The binder, a nanobody, covers a surface of a KTSC domain-containing protein from Phyllobacteriaceae made of a short helix, a serine-rich loop and neighbouring strands. The structures and outcomes here are all predictions, with no measured affinities behind them.

Target sequence: MKRLALSLTILLVAAPAGAVQTYDIGNMTCSQVQSILKRDGVAQLRYNSKSNPSLPIYNRYVSGSTFCSSRSIANLATVPTRDNPSCRVKICKRFGDR

Starting binder: QVQLVESGGGLVQAGGSLRLSCAASGSTTSNTVTGWYRQAPGKQRELVAAIKSSGGTYYADSVKGRFTISRDNAKNTVYLQMNSLKPGDTAVYYCNLEDRRGGILYEYWGQGTQVTVSS

This is the structural model for those sequences.
Amino acid sequence: MKRLALSLTILLVAAPAGAVQTYDIGNMTCSQVQSILKRDGVAQLRYNSKSNPSLPIYNRYVSGSTFCSSRSIANLATVPTRDNPSCRVKICKRFGDR
Amino acid sequence: QVQLVESGGGLVQAGGSLRLSCAASGSTTSNTVTGWYRQAPGKQRELVAAIKSSGGTYYADSVKGRFTISRDNAKNTVYLQMNSLKPGDTAVYYCNLEDRRGGILYEYWGQGTQVTVSS
Repeated sequence: MKRLALSLTILLVAAPAGAVQTYDIGNMTCSQVQSILKRDGVAQLRYNSKSNPSLPIYNRYVSGSTFCSSRSIANLATVPTRDNPSCRVKICKRFGDR
Repeated sequence: QVQLVESGGGLVQAGGSLRLSCAASGSTTSNTVTGWYRQAPGKQRELVAAIKSSGGTYYADSVKGRFTISRDNAKNTVYLQMNSLKPGDTAVYYCNLEDRRGGILYEYWGQGTQVTVSS
């Protein structure tokens, strides 16, 4: 039982070091979210839609353009945080698409 | 540790040209992005142009066809050639360098250079 559970848990925890982690930011401050992105480089952020608060949104955000694909650049975006409804973050956009 | 030194700003008549330079000192990895941002009074700082170490270039729509970003690797310098300048290009221009080391982003900013375009 414990050996089987530990093996299964270890496999789930043994995600590659480059794997994109998901964070629920609903109760985080803007500073906390920005620190996560600086630390991790790329993160998936979960937050509730402004127009439908029961609808979760998952989007991938980056600390800068070096984390984007070769044909993408990081542009300014916002996410809602506990203390700032328009916390400034960055998201990759392909060249020629605004 | 990297330091960025910007030069080439100034006052110019509409329709004129300027070339901005951003000289980098210090050592970087092979995974970098150098960009020019601008900020006019009362506006958000915006990305104007960027060049990736891979050679890919980006331009904001407002400057496409007028501005050209280039890199001289021997001098560790990135240039922004600004042609057909308009009063709306008036801003402080900042050089930004992103250097990615072992999954961590190191970001450097210049102090800014003023570009003023008179009508």

Numbering runs sequentially along each chain, not by an antibody scheme. Each variant is compared with the baseline, the best design up to that point.

## Variant 1: V33→I

Q: What happens to binding in the V33→I variant?

A: It likely goes down. The binder's V33, in CDR1, rests against S65 and T66 of the target helix. Isoleucine adds only one carbon, yet the complex can no longer be modelled reliably, which suggests little spare room here.

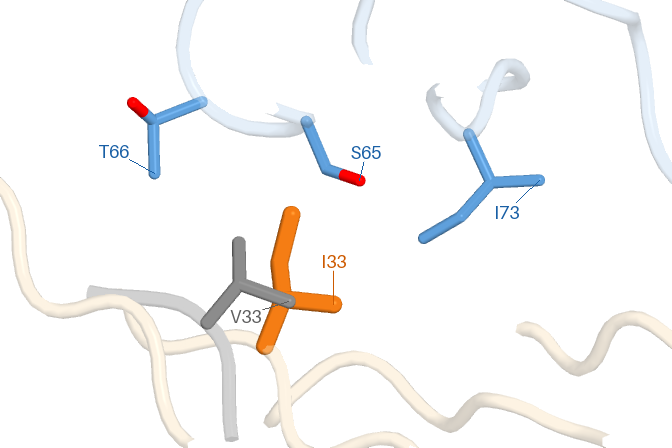
V33→I near target S65, T66 and I73, with the old side chain gray, the new one orange and target residues blue. The close-ups each come from a single predicted structure, whose polar contacts are dashed; some don't hold up in repeat predictions, and the text doesn't count them.

## Variant 2: R100→I

Q: Is R100→I likely to strengthen binding?

A: No, it probably weakens it. In CDR3, R100 hydrogen bonds to the backbone of target T66 and lies against T66 and F67. With isoleucine, the binder's placement becomes uncertain. A short, branched side chain may be unable to cover this part of the helix.

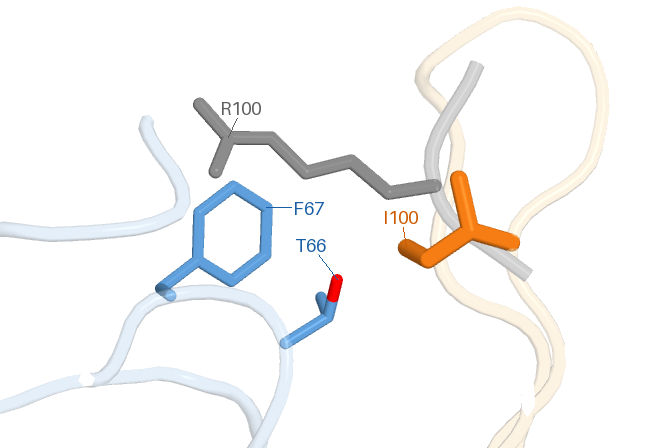
R100→I beside target T66 and F67.

## Variant 3: Y58→Q

Q: Would the binder bind better or worse after Y58→Q?

A: Much worse, by prediction. The ring of Y58, in CDR2, meets the target's hydrophobic I73 and F95. The glutamine variant has no dependable binding mode, probably because a flexible amide cannot replace a broad, flat ring.

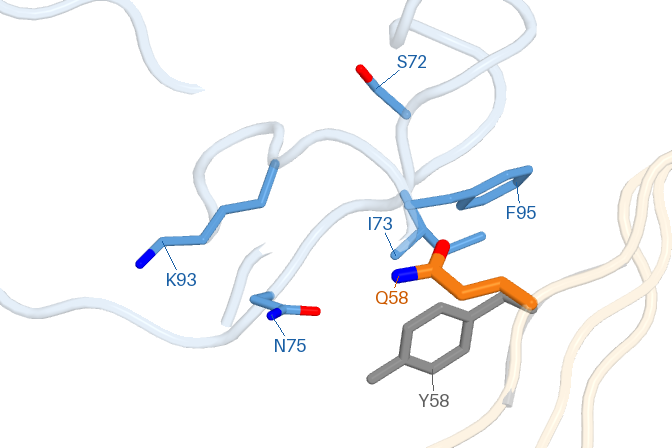
Y58→Q laid onto the earlier design's pose, near target I73 and F95.

## Variant 4: Y59→W

Q: What happens to binding in the Y59→W variant?

A: It likely goes up. Y59, in CDR2, has no consistent contact with the target. Tryptophan lies along target G96, D97 and R98, and its backbone hydrogen bonds to that of G96.

Elsewhere, binder T57 forms a backbone-to-backbone hydrogen bond with target R98, binder Y58 trades target F95 for D97, and binder L105 gains a backbone hydrogen bond with target K38. The larger ring seems to help CDR2 pair with the target's C-terminal strand. Y59→W joins the baseline.

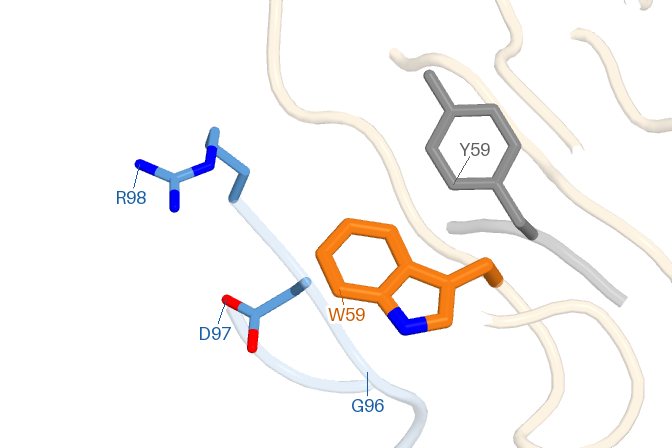
Y59→W alongside target G96, D97 and R98.

## Variant 5: K52→Q

Q: Is K52→Q likely to strengthen binding?

A: No, it probably weakens it greatly. In this baseline, K52 of CDR2 only grazes the target's serine-rich loop and nearby residues. Glutamine hydrogen bonds to the backbone of target S65, S69 and S72, but the binder shifts.

Binder T57 loses its bond to target R98, and binder Y58 its bond to S70, while Y58 replaces binder L47 against target F95. New local hydrogen bonds apparently do not repay a disturbed interface.

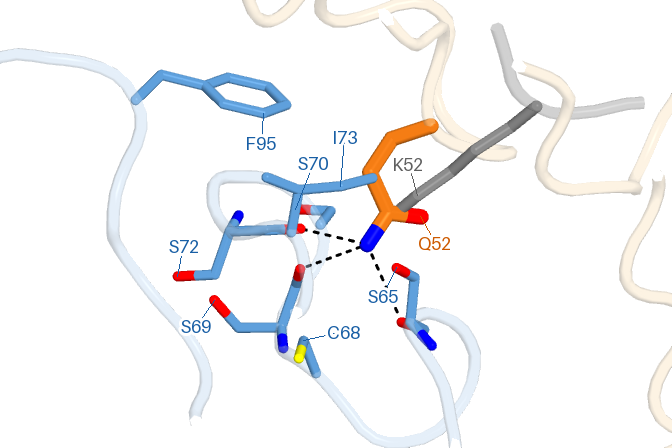
K52→Q among target S65, S69, S70 and S72.

## Variant 6: Y58→F

Q: Would the binder bind better or worse after Y58→F?

A: Better, as modelled. Binder Y58 hydrogen bonds to the backbone of target S70 and touches S70, R71, I73 and D97. Phenylalanine gives up S70 but keeps the rest.

Binder K52 now bonds to that S70 backbone and leans on target I73. Removing the hydroxyl may leave the site to lysine while preserving the ring's fit. Y58→F is carried forward with Y59→W.

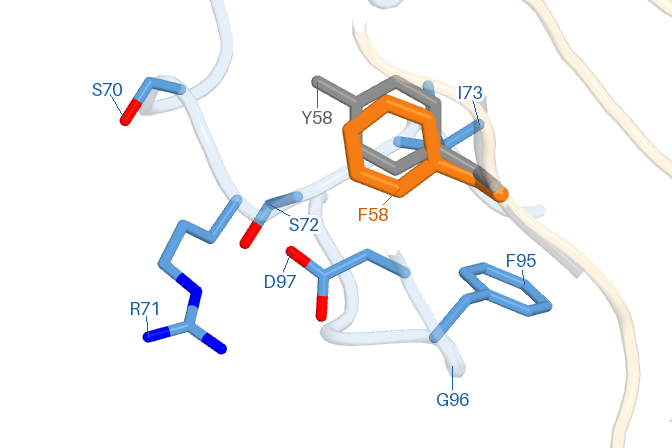
Y58→F with target S70, R71, I73 and D97.

## Variant 7: L105→E

Q: What happens to binding in the L105→E variant?

A: It likely goes down. L105, in CDR3, covers target S63, G64, T66 and F67 and has a backbone hydrogen bond with K38. Glutamate keeps only S63 and G64, and a carboxylate is presumably a poor partner for the F67 ring.

Binder E98 gains a hydrogen bond to target S65 and binder W109 reaches target L76, but binder R45 also approaches the like-charged target R88.

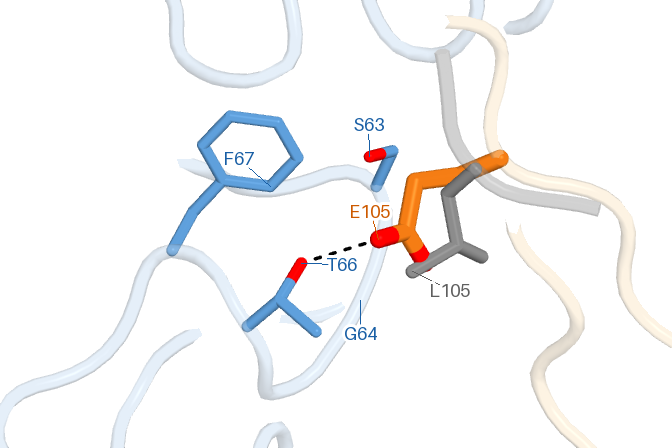
L105→E near target S63, G64, T66 and F67.

## Variant 8: G103→F

Q: Is G103→F likely to strengthen binding?

A: No, it probably weakens it. G103, in CDR3, just brushes target K38 and F67. Phenylalanine also skims R39 and G41 without settling on anything.

The binder's framework residues Y37 and R45 lose target L76, and binder E98 loses its salt bridge with target K90. The loop may depend on glycine's small size or flexibility.

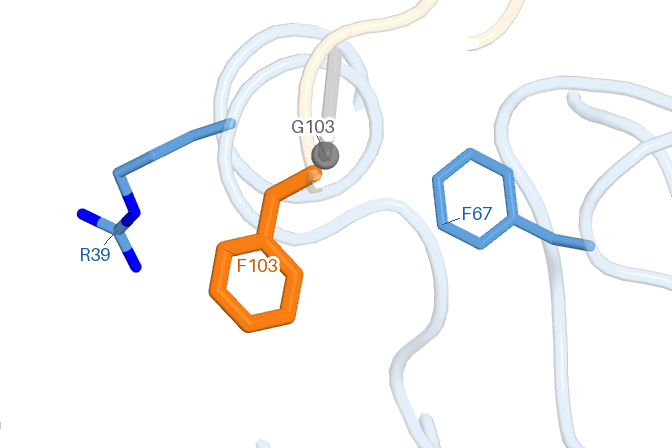
G103→F near target R39 and F67.

## Variant 9: A50→N

Q: Would the binder bind better or worse after A50→N?

A: Far worse, the prediction suggests. The methyl group of A50, in CDR2, sits against target I73. Asparagine leaves no convincing model of the complex, plausibly because it pushes a larger, polar group into a snug hydrophobic contact.

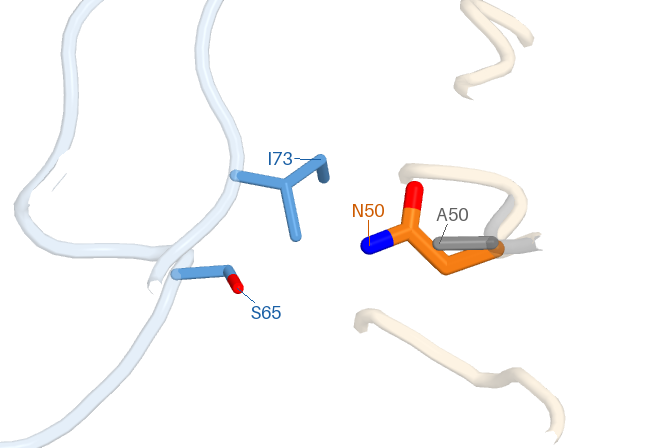
A50→N laid onto the earlier design's pose, near target S65 and I73.

## Variant 10: L105→I

Q: What happens to binding in the L105→I variant?

A: It likely goes up. Isoleucine keeps leucine's contacts with target G64 and F67 but drops S63, T66 and the bond to K38. Binder E98 gains a hydrogen bond to target S65, and binder R100 gains one to target T66.

The glutamate variant also gained the S65 bond, so staying hydrophobic against F67 and improving R100's fit are likelier explanations. L105→I enters the baseline.

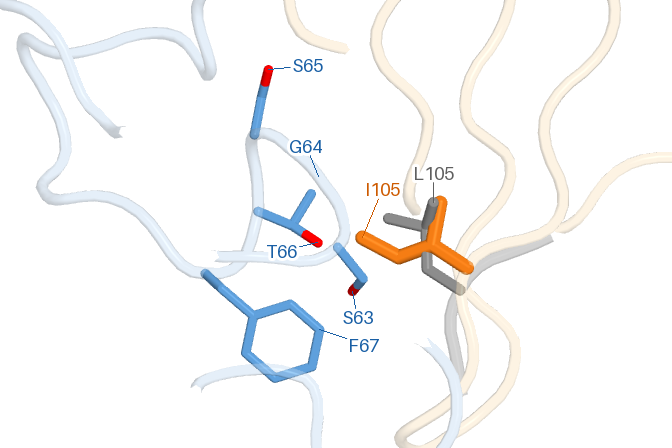
L105→I beside target G64, S65, T66 and F67.

## Variant 11: E98→L

Q: Is E98→L likely to strengthen binding?

A: No, it probably weakens it sharply. The binder's E98, in CDR3, nestles against target G64 and S65, hydrogen bonds to the backbone and side chain of S65, and forms a salt bridge with K90. Leucine's side chain can make none of these polar bonds, and no reliable pose emerges.

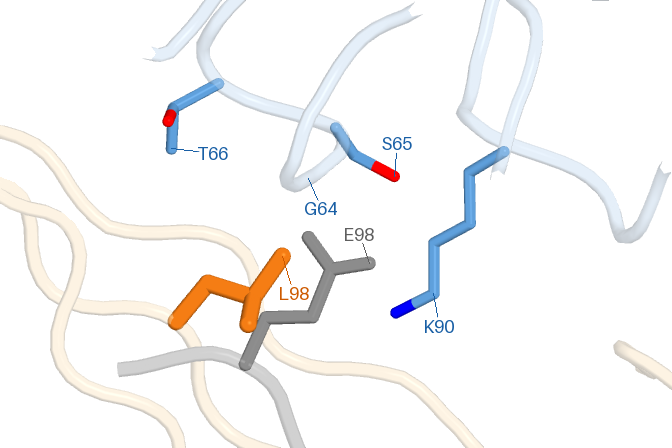
E98→L near target G64, S65 and K90.

## Variant 12: T57→L

Q: Would the binder bind better or worse after T57→L?

A: Much worse, it is predicted. T57, in CDR2, pairs its backbone with that of target R98. Leucine loses this bond and makes only glancing contact with G96, D97 and R98.

Binder W59 also loses its close fit on target G96, and binder R100 its hydrogen bonds to target T66. A bulkier side chain may upset the strand pairing, with effects reaching CDR3.

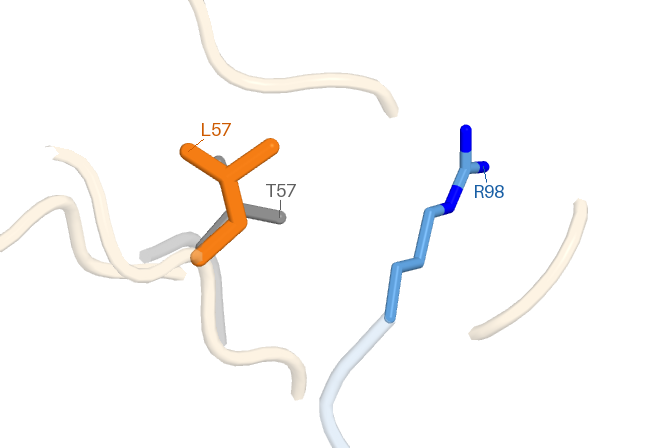
T57→L next to target R98.

## Variant 13: F58→M

Q: What happens to binding in the F58→M variant?

A: It likely falls steeply. Binder F58 touches target R71, I73 and D97. Methionine keeps R71 and I73 but exchanges D97 for S72 and F95.

Binder T57 loses its bond to target R98, and binder R100 its bond to the target's T66 backbone. Hydrophobicity alone seems insufficient, perhaps because a rigid ring helps position CDR2.

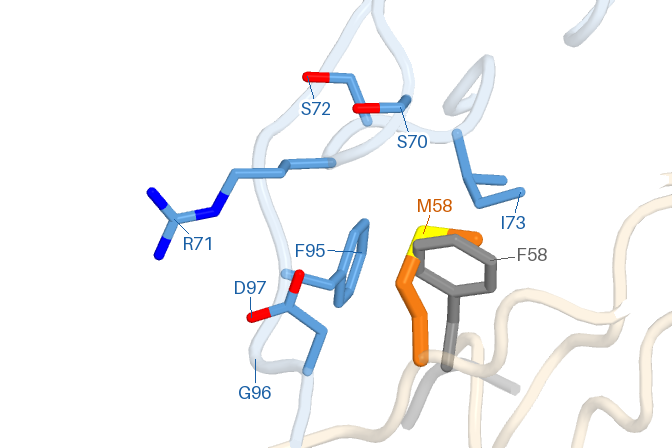
F58→M among target R71, S72, I73, F95 and D97.

## Variant 14: F58→T

Q: Is F58→T likely to strengthen binding?

A: No, it probably weakens it severely. Threonine is likely too short to span target R71, I73 and D97 as the ring does, and the binder cannot be placed with confidence. Together with glutamine and methionine, this points to a need for an aromatic residue.

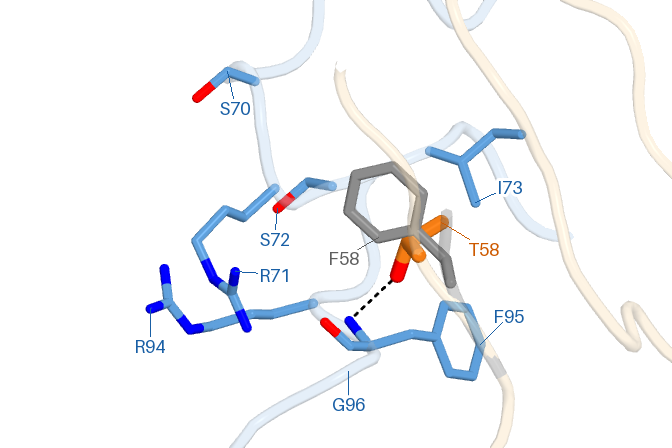
F58→T near target R71 and I73.

## Variant 15: E98→N

Q: Would the binder bind better or worse after E98→N?

A: Far worse, as computed. Asparagine can hydrogen bond, but it is shorter than glutamate and uncharged, so it cannot form the salt bridge with target K90 and may miss S65. As with leucine, the binding mode is unresolved. Charge, reach or both seem essential.

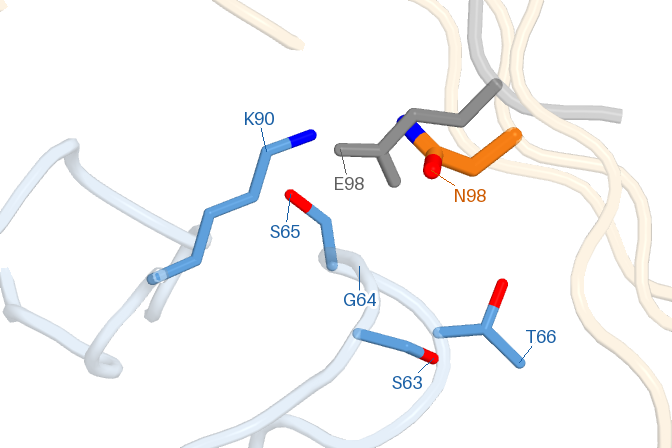
E98→N near target G64, S65 and K90.

## Variant 16: T57→A

Q: What happens to binding in the T57→A variant?

A: It likely goes down, though less than with leucine. Alanine keeps the backbone hydrogen bond with target R98, so the contacts do not explain the drop. One possibility is that threonine, which favors extended backbones, steadies this stretch of CDR2.

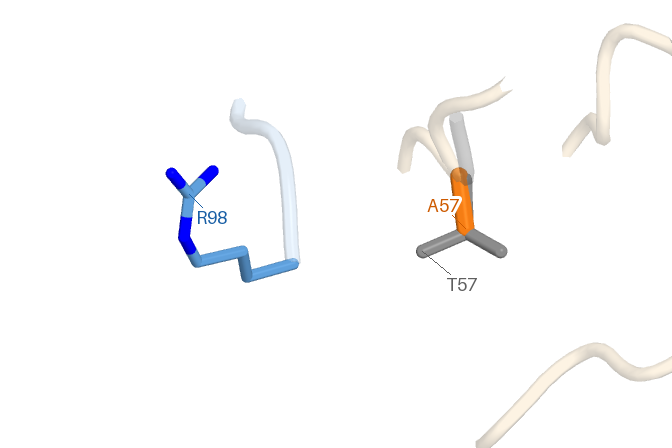
T57→A next to target R98.

## Variant 17: K52→E

Q: Is K52→E likely to strengthen binding?

A: No, it probably weakens it greatly. Binder K52 now hydrogen bonds to the backbone of target S70 and S72 and rests on I73. Glutamate makes no lasting contact, while binder T57 and F58 lose target R98 and D97, respectively.

Backbone carbonyl oxygens would attract lysine and repel a carboxylate. Since neutral glutamine also fares badly, positive charge or length probably matters.

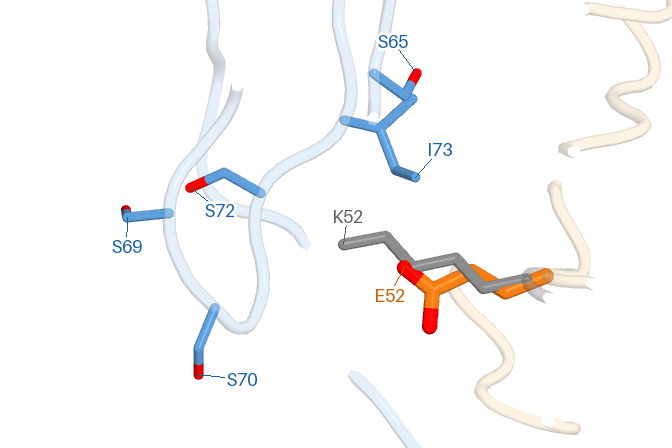
K52→E near target S70, S72 and I73.

## Variant 18: R100→Y

Q: Would the binder bind better or worse after R100→Y?

A: Neither, it should be similar. Tyrosine loses arginine's hydrogen bonds to target T66 but still covers T66 and F67. Given the earlier isoleucine result, a long side chain with a flat group may matter more here than charge. The baseline keeps R100.

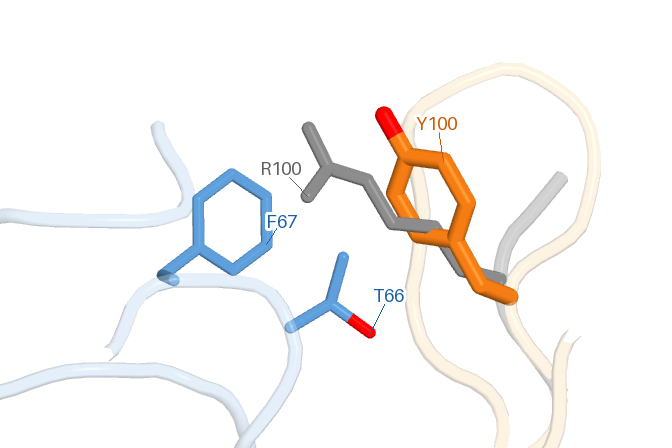
R100→Y beside target T66 and F67.

## What this target wants

The best design carries Y58→F/Y59→W/L105→I. It is predicted to bind far better than the starting binder, with a confidently modelled interface.

Final binder: QVQLVESGGGLVQAGGSLRLSCAASGSTTSNTVTGWYRQAPGKQRELVAAIKSSGGTFWADSVKGRFTISRDNAKNTVYLQMNSLKPGDTAVYYCNLEDRRGGIIYEYWGQGTQVTVSS

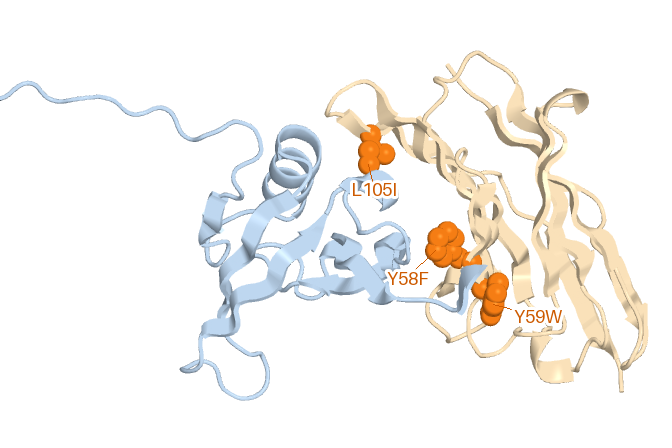
The whole final complex, with the target pale blue, the binder pale orange and side chains that differ from the start as orange spheres.

In the binder's CDR2, the predictions favor small A50 and aromatic F58 against target I73, with K52 reaching the backbone of target S70 and S72. Along the target's C-terminal strand, they favor tryptophan at binder position 59 and threonine at 57, both making backbone hydrogen bonds.

At the target helix, they favor compact V33 and acidic E98 from the binder, the latter linking target S65 and K90. Binder position 100 accepts arginine or tyrosine over target T66 and F67, and position 105 does best with isoleucine against F67. Binder Y37, R45, L47, I104 and E107 also contact the target, but their preferences are untested.

The predictions argue against added bulk at binder positions 33, 50, 57 and 103, shrinking T57 or R100 to an aliphatic residue, placing an acid at 105, and giving up the ring at 58 or the charges of K52 and E98.